Substitutions in a minibinder against a TetR family regulator

The target, a TetR family transcriptional regulator from Actinomycetes: MRRRGAALENALLDAAWEELAEKGYDSFTIESVAARARTSRAVVYRRWPSKPDFVMAAIGHSGFRLRVEVADTGSLRGDMVEMLRSANRNRAPLGILMSARLGAFYAETGRSFADLRETYVAGRRTGIDELLDRAVRRGEADPARLTPRVRGVALDLYRHELLMTNRPVPDEVIESIVDEVFIPLVRPSGSSRQEPDRQEADPTDDSPTPGAG

The starting minibinder, 92 residues long: GYRFWGYIFRILELLDPEDRKEASEDVAFLLHELFFGGDLLYDDLMELLIKAMKRIARALRRTGDPEAIELAEIVEEDVEEDEEEARERRRR

This is the structural model for those sequences.
Amino acid sequence: MRRRGAALENALLDAAWEELAEKGYDSFTIESVAARARTSRAVVYRRWPSKPDFVMAAIGHSGFRLRVEVADTGSLRGDMVEMLRSANRNRAPLGILMSARLGAFYAETGRSFADLRETYVAGRRTGIDELLDRAVRRGEADPARLTPRVRGVALDLYRHELLMTNRPVPDEVIESIVDEVFIPLVRPSGSSRQEPDRQEADPTDDSPTPGAG
Amino acid sequence: GYRFWGYIFRILELLDPEDRKEASEDVAFLLHELFFGGDLLYDDLMELLIKAMKRIARALRRTGDPEAIELAEIVEEDVEEDEEEARERRRR
């Protein structure tokens, strides 16, 4: 039973996560984390002798407890915006910072991420699946439009922004991806547009004329 | 699960080449899914992590190296903790 040791390690890893969130990987130092945790560099180095080892421990401690939430905001638009914001908050910036480390792992395997994802994810229900199933039940998405390409397009564009900028994706870009690309691709054909945040009767909007399918 | 990740580079150095390749596939997938590609639900991500850690602990023990065996024990403790948490979350 090492309660004191585990509590100290948790505090150091929490401080490391906070430093990563505030300063990013390049500005992150073991010295600054030790200062934030009110301890010495020696205490940190004894447990994690290098910055990459320490960062990996912090990722394991905090990253696997922080996941993309499948929010229920009451609308497909809101749910997708919140999914991308959640990804932005805790995961994607750290993943970009660690991309060189990911490259080393992939070099060892000889396989692409697509190959590995097919192996590990095939047959499992994902957060996009849950989000879209709900949208279909609410009449906000047309299941006939939900091809594999369309189902993944918002996350694909989000990942592209991360790769091109190496920074968290700004809210206006997230909203643009959702509003300009995703929603138009999934919305039922020819349906009346619902007002996103207001419900008012409109006598002139009682008979929409949807286009041919 | 945090202790495993803090030792991952040393673990990979100690593994035999065939086991290192398999472990690298597990690690590459899990990190990419976590930070770059994933909408995998939490319970499934944790199931895959636990399975990977079990494979890696067995591979460490197969080396016979005393340091690798010490690391395997650390990984097995993480597995026990994570399995208990997973059972509590899946008891619906």

The site was mostly helical. Binder helices 1 and 2 lay against a hydrophobic stretch of the target that included Met56, Phe64, Phe105, Phe113 and Tyr120, while the following loop and helix 3 reached a region rich in arginines, including Arg117, Arg124 and Arg159. All structures and binding changes came from a computer model, and none was measured in the lab.

Each mutant was made from the template, meaning the best design up to that point.

1. The first mutant combined Y2F, F9N and Y42E. Binder Tyr2 had hydrogen bonded to target Glu9, Phe9 had rested on target Pro52, Met56, Arg101 and Phe105, and Tyr42 on target Arg67. Predicted binding was about the same, so the template stayed. Phe2 lost the hydrogen bond, Asn9 traded packing for hydrogen bonds to target Asp53 and Arg101, and Glu42 formed a salt bridge with Arg67. Gains and losses may have cancelled.

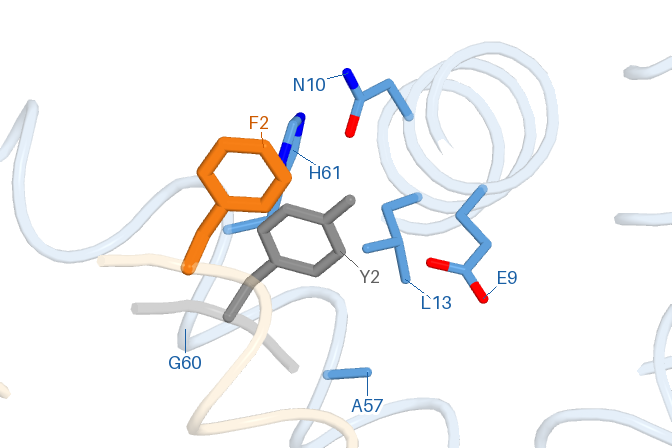
Y2F, with the old side chain in gray, the new one in orange, and target residues including Glu9, Leu13 and His61 in blue. Here and below, any dashes link polar atoms that lie close in one sampled model; a bond that most other predictions lack is treated as absent in the text.

2. L41T replaced a loop leucine that lay against target Thr126. The mutant ranked level with the template and was not kept. Threonine only grazed target Glu69, Gly127 and Glu130, suggesting that the leucine's contact had contributed little.

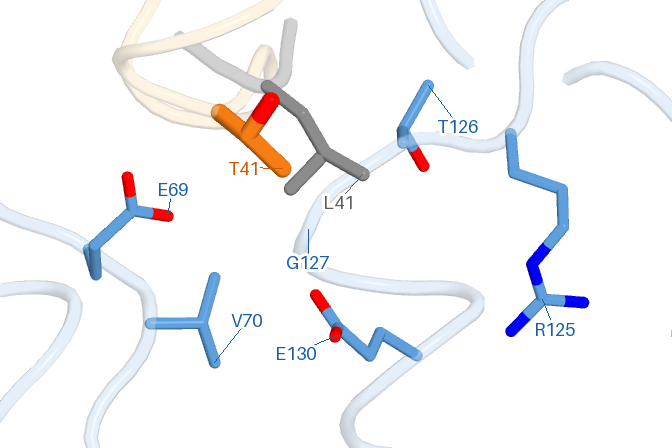
L41T near target Glu69, Thr126, Gly127 and Glu130.

3. F9Y, L12I and E25A came together. Binder Phe9 and Leu12 had both touched target Phe105, and Glu25 had formed a salt bridge with target Arg111. Computed binding went up, and this became the template. Tyr9 still covered target Pro52, Met56 and Phe105, Ile12 hardly reached Phe105, and binder Ser24 gained contact with that ring. The Arg111 bridge disappeared, as did one between binder Arg20 and target Glu108. The contacts did not readily explain the gain, and no single substitution could be credited.

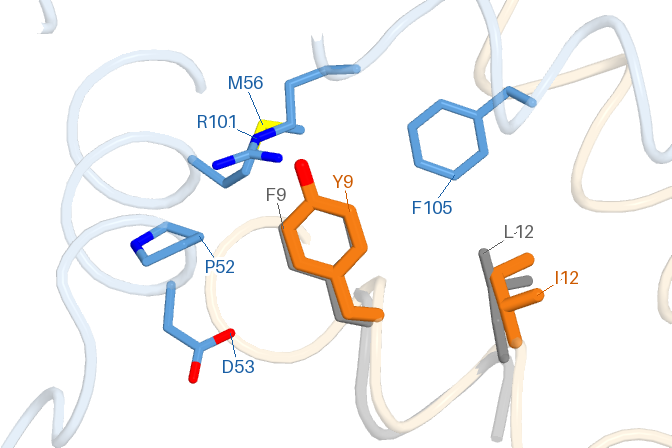
F9Y and L12I with target Pro52, Met56 and Phe105.

4. A25E was paired with D78E. Binder Ala25 had touched only target Thr109, and Asp78 in helix 4 had no lasting target contact. The mutant ranked better and took over as the template. The restored Glu25 regained target Leu116 and the salt bridge to Arg111, while Glu78 stayed off the interface. The recovered charge pair was the likelier cause, though it was not tested alone.

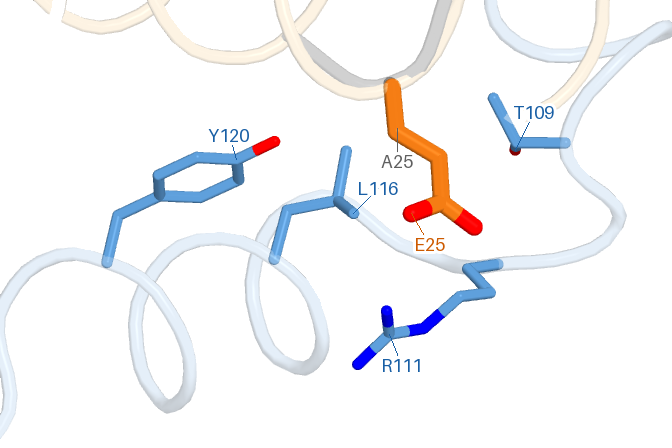
A25E with target Thr109, Arg111 and Leu116.

5. F29M and F35Y changed two rings in helix 2. Binder Phe29 had sat among target Phe113, Leu116, Arg117, Tyr120 and Val121, and Phe35 against target Ile59, Leu94 and Met98. Predicted binding was weaker. Met29 lost Phe113, while Tyr35 kept its neighbors and hydrogen bonded to the Ile59 backbone. Either reduced aromatic packing or a hydroxyl in greasy surroundings could have been responsible.

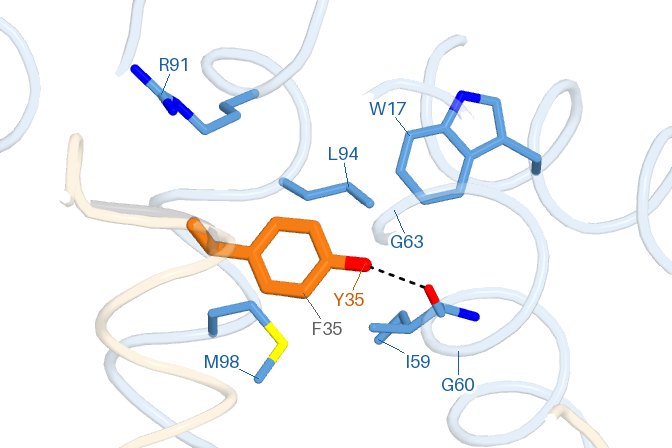
F35Y among target Ile59, Leu94 and Met98.

6. F35Y was next combined with D26A, which removed an aspartate hydrogen bonded to target Tyr120. By the model, this mutant was less likely to bind. Ala26 scarcely met Tyr120, and Tyr35 shifted toward target Trp17, bonding to the backbone of Ile59 and Gly63. Those new bonds apparently did not repay the loss at Tyr120 or the cost of burying a hydroxyl.

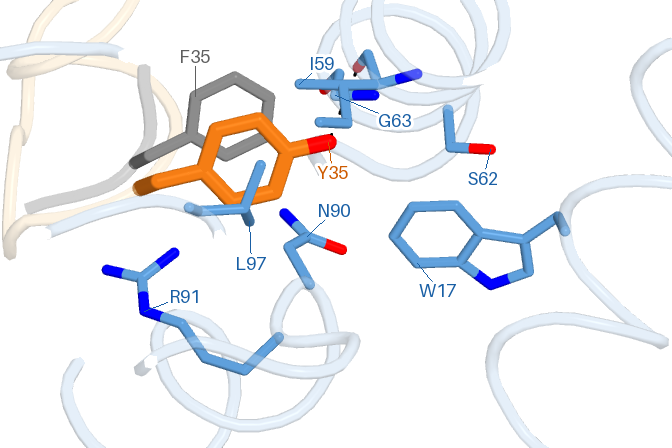
F35Y with target Trp17, Ile59, Gly63 and Asn90.

7. L30Y and Y42N replaced a leucine with no stable target contact and the tyrosine lying on target Arg67. Computed binding went down. Tyr30 found no partner, whereas Asn42 hydrogen bonded to target Arg67 and Glu69. Such bonds must compete with water, but the contacts left the decline unexplained.

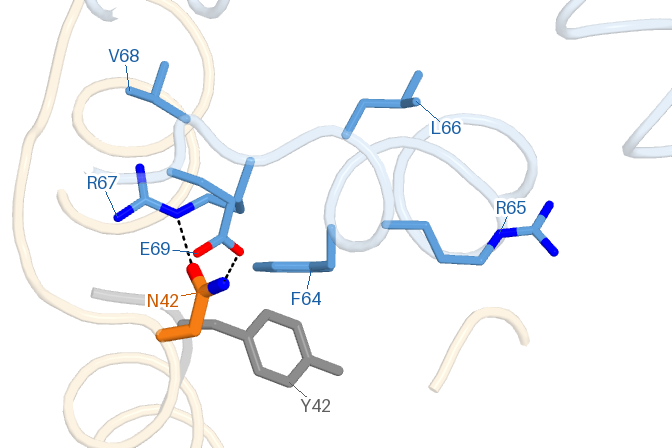
Y42N beside target Arg67 and Glu69.

8. Y7N altered a helix 1 residue that made no persistent contact with the target. Predicted binding was stronger, and the mutant became the template. Asn7 also stayed clear of the target, while binder Tyr2 gained packing on target Trp48 and lost its hydrogen bond to Glu9. Any benefit was presumably indirect, perhaps through the seating of helix 1.

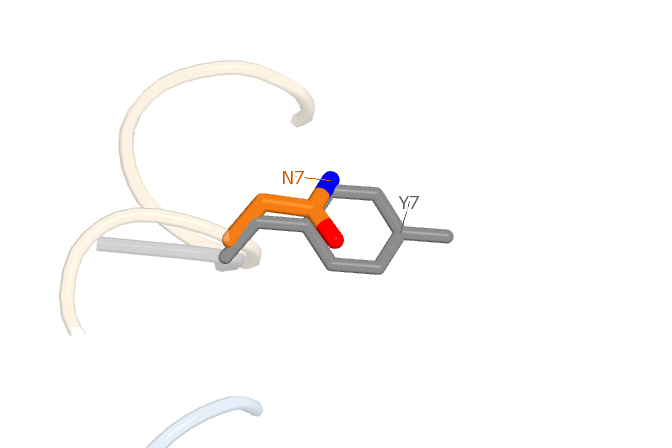
Y7N, with no target residue near enough to be drawn.

9. I8L and K21R were made together. Binder Ile8 had contacted target Met56 and Phe105, and Lys21 had leaned on target Thr109. The pair ranked worse. Leu8 lost Met56, and Arg21 only brushed target Glu108 and Thr109. Both substitutions preserved the chemistry, so side chain shape probably mattered at one or both positions.

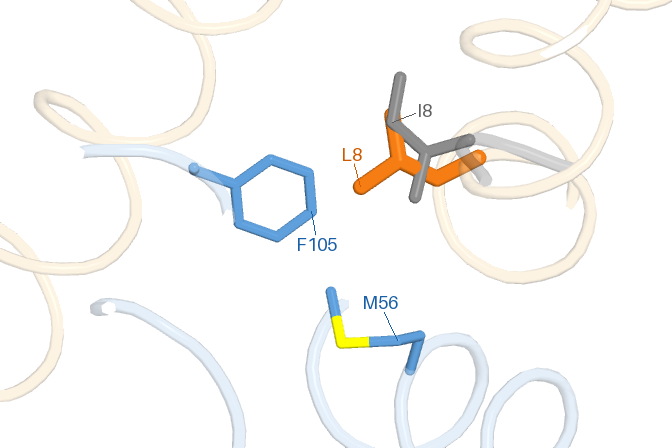
I8L with target Met56 and Phe105.

10. L41F put a ring in place of the leucine on target Thr126. Computed binding was essentially unchanged, and the template kept leucine. Phe41 spread across target Val68, Val70, Arg125, Thr126, Gly127 and Glu130. Since neither this broader contact nor the sparse one of L41T mattered, the position appeared tolerant.

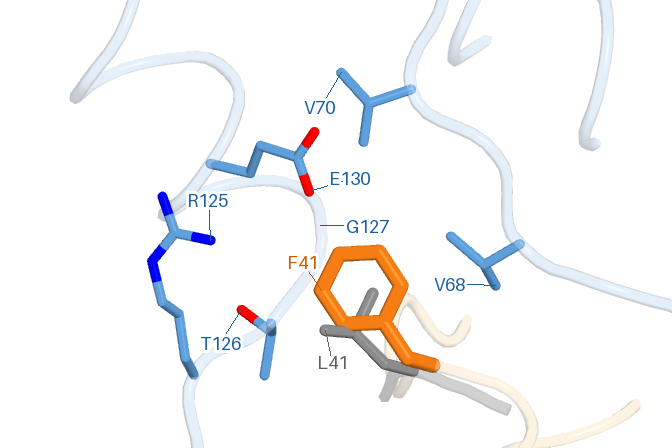
L41F with target Val68, Val70, Thr126 and Glu130.

11. I12T changed an isoleucine that only skimmed target Phe105. The ranking held steady, and the substitution was not adopted. Thr12 was just as peripheral, and binder Leu31 lost its contact with Phe105. Position 12 probably lay too near the rim to need a hydrophobic side chain.

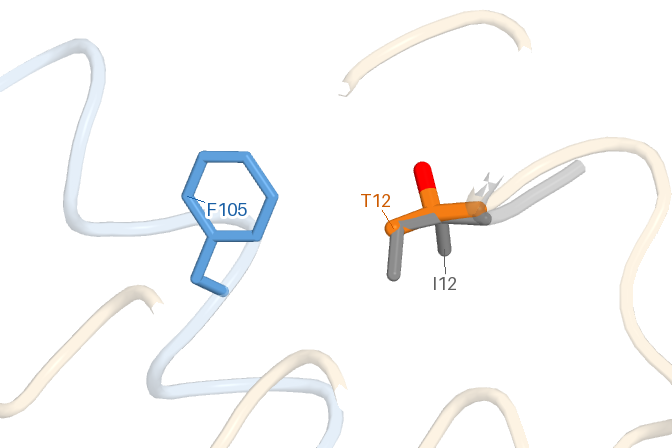
I12T next to target Phe105.

12. K21L, H32V and F35K all fell in helix 2. Binder Lys21 had touched target Thr109, His32 target Phe113, and Phe35, in this template, target Trp17, Ile59 and Arg91. The model rated the mutant less likely to bind. Leu21 and Val32 kept their partners, while Lys35 left Trp17 and hydrogen bonded to target Ser62 and Asn90. A charge in a largely hydrophobic pocket was a plausible cause, though not an isolated one.

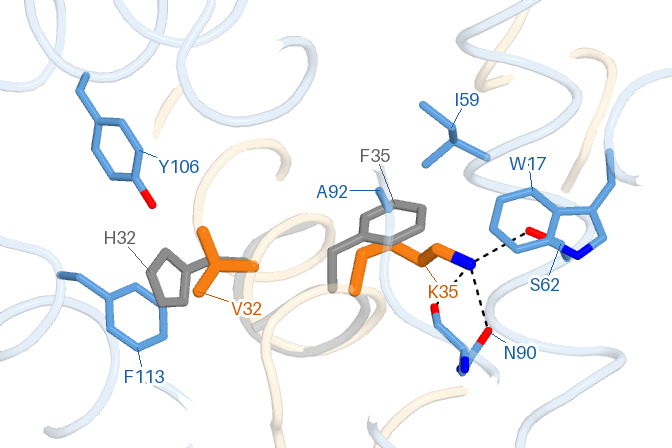
F35K and H32V with target Trp17, Ile59, Ser62, Asn90 and Phe113.

13. D44K reversed the charge of a helix 3 aspartate that had formed a salt bridge with target Arg124. Computed binding fell sharply. Lys44 made no lasting target contact. The substitution likely replaced attraction with repulsion, in a spot where binder Lys51 already sat close to the same arginine.

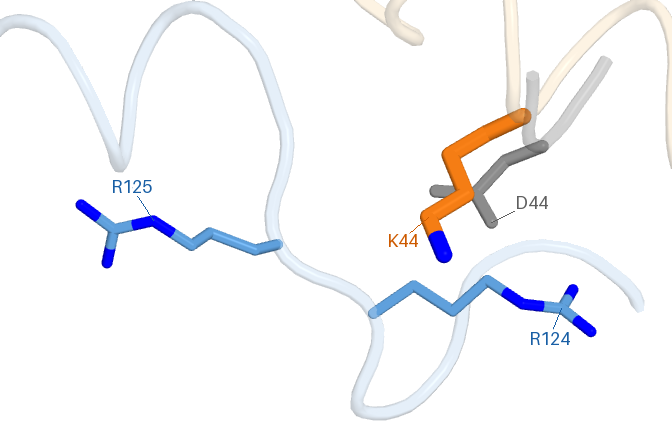
D44K near target Arg124 and Arg125.

14. Y9T removed the ring covering target Pro52, Met56 and Phe105. This mutant ranked worse. Thr9 hydrogen bonded to target Arg101 but lost the packing, which was probably worth more. Asparagine had been tolerated here in the first mutant, but it also bonded to target Asp53 and came with other substitutions that may have compensated.

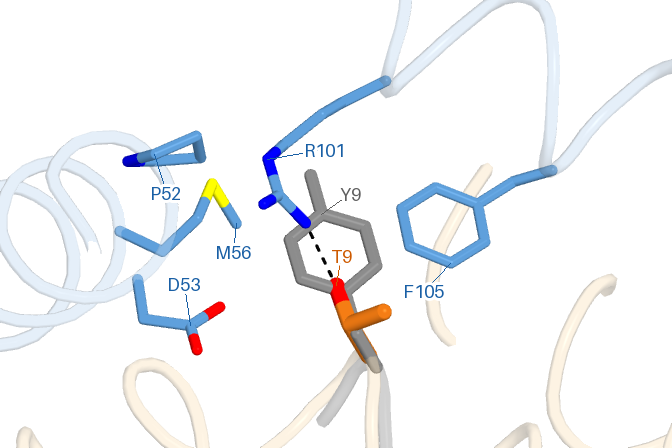
Y9T with target Pro52, Met56, Arg101 and Phe105.

15. L48W enlarged a helix 3 residue nestled against target Tyr120 and Arg124. Predicted binding weakened. The tryptophan kept both partners and bonded to the Tyr120 backbone. However, binder Glu33 lost its salt bridge to target Arg117, and binder Asp39 lost hydrogen bonds to target Thr126 and Ile128. The extra bulk may have displaced this polar network.

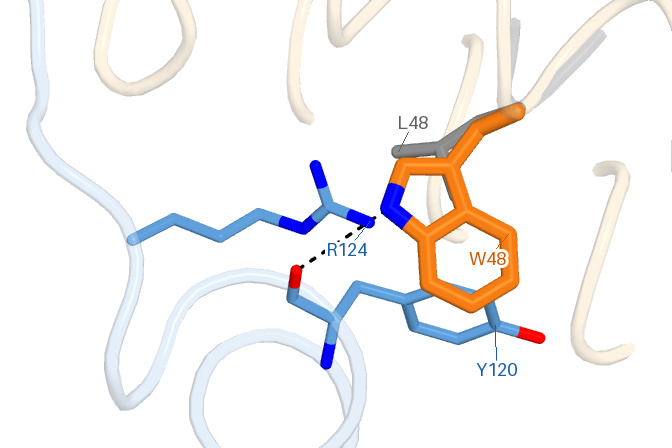
L48W against target Tyr120 and Arg124.

16. K21T was combined with F36Q. Binder Lys21 had rested on target Thr109, and Phe36, in the loop, on target Gly95 and Leu102. Computed binding dropped. Gln36 retained a backbone hydrogen bond to target Arg159 but lost the ring's contacts, and Thr21 hardly reached Thr109. Lost packing at either position could have accounted for it.

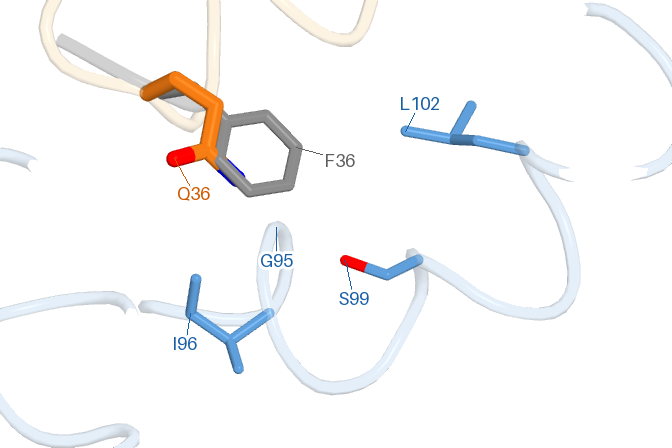
F36Q near target Gly95, Ser99 and Leu102.

17. Y2F, F35Y and L45H were made at once. Binder Tyr2 had lain among target Glu9, Leu13, Trp48, Ala57 and His61, Phe35 by target Trp17 and Ile59, and Leu45 on target Phe64. The mutant ranked far worse. Phe2 kept its contacts, Tyr35 moved toward target Leu94 and Met98, and His45 still met Phe64. Greater polarity at binder positions 35 and 45 was a likely problem, though their effects could not be separated.

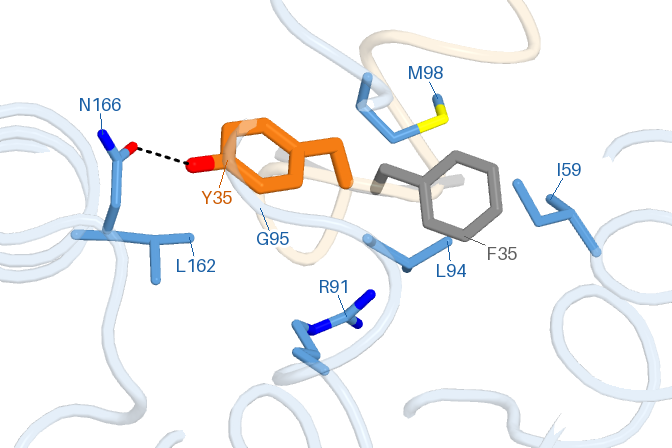
F35Y with target Ile59, Leu94, Gly95, Met98 and Leu162.

18. G1Q and L45N replaced the terminal glycine, which grazed target Gly60, and the leucine on target Phe64. Predicted binding was much weaker. Gln1 settled against Gly60, but Asn45 lost Phe64, and binder Glu33 and Asp39 lost the same polar contacts as with L48W. Losing the hydrophobic contact at position 45 seemed the likelier cause, although it was never changed alone.

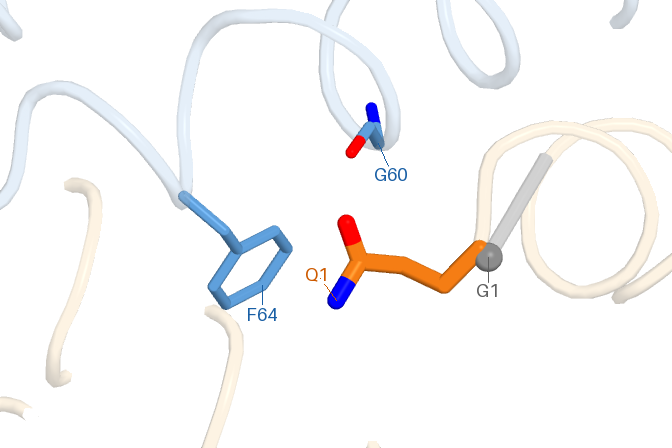
G1Q with target Gly60 and Phe64.

The best design overall was mutant 8, which carried Y7N, F9Y, L12I and D78E, with Glu25 restored. It ranked far better than the start, and its interface was predicted with confidence.

Its sequence: GYRFWGNIYRIIELLDPEDRKEASEDVAFLLHELFFGGDLLYDDLMELLIKAMKRIARALRRTGDPEAIELAEIVEEEVEEDEEEARERRRR

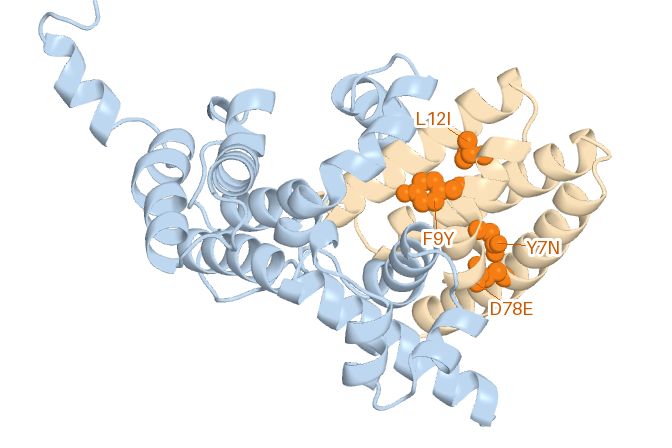
The final complex, with the target in pale blue, the binder in pale orange, and side chains that differ from the start as orange spheres.

The predictions favored a binder that covered the target's hydrophobic surface with closely fitting nonpolar side chains. In helix 1, that meant Ile8 and an aromatic ring at position 9 over target Met56 and Phe105. Further along, it meant Phe29 by target Phe113 and Tyr120, Phe35 by target Ile59, Phe36 by target Leu102, Leu45 on target Phe64, and Leu48 on target Tyr120. Of these binder positions, only 9 and 48 were tested alone, so the case for the others was less certain.

Opposite the target's arginines, the model favored acidic residues, most clearly Asp44 for Arg124 and probably Glu25 for Arg111. The best design also preserved the bridges from binder Glu33 and Asp39 to target Arg117, and the bond from binder Asp26 to target Tyr120. Binder positions 12 and 41 were tolerant, while position 7 mattered without touching the target.

The predictions argued against a positive charge at binder position 44, tryptophan at 48, threonine at 9 and, less directly, more polar side chains at 35 and 45. Mutants that gained hydrogen bonds while giving up packing or established polar contacts generally ranked no better, and often worse.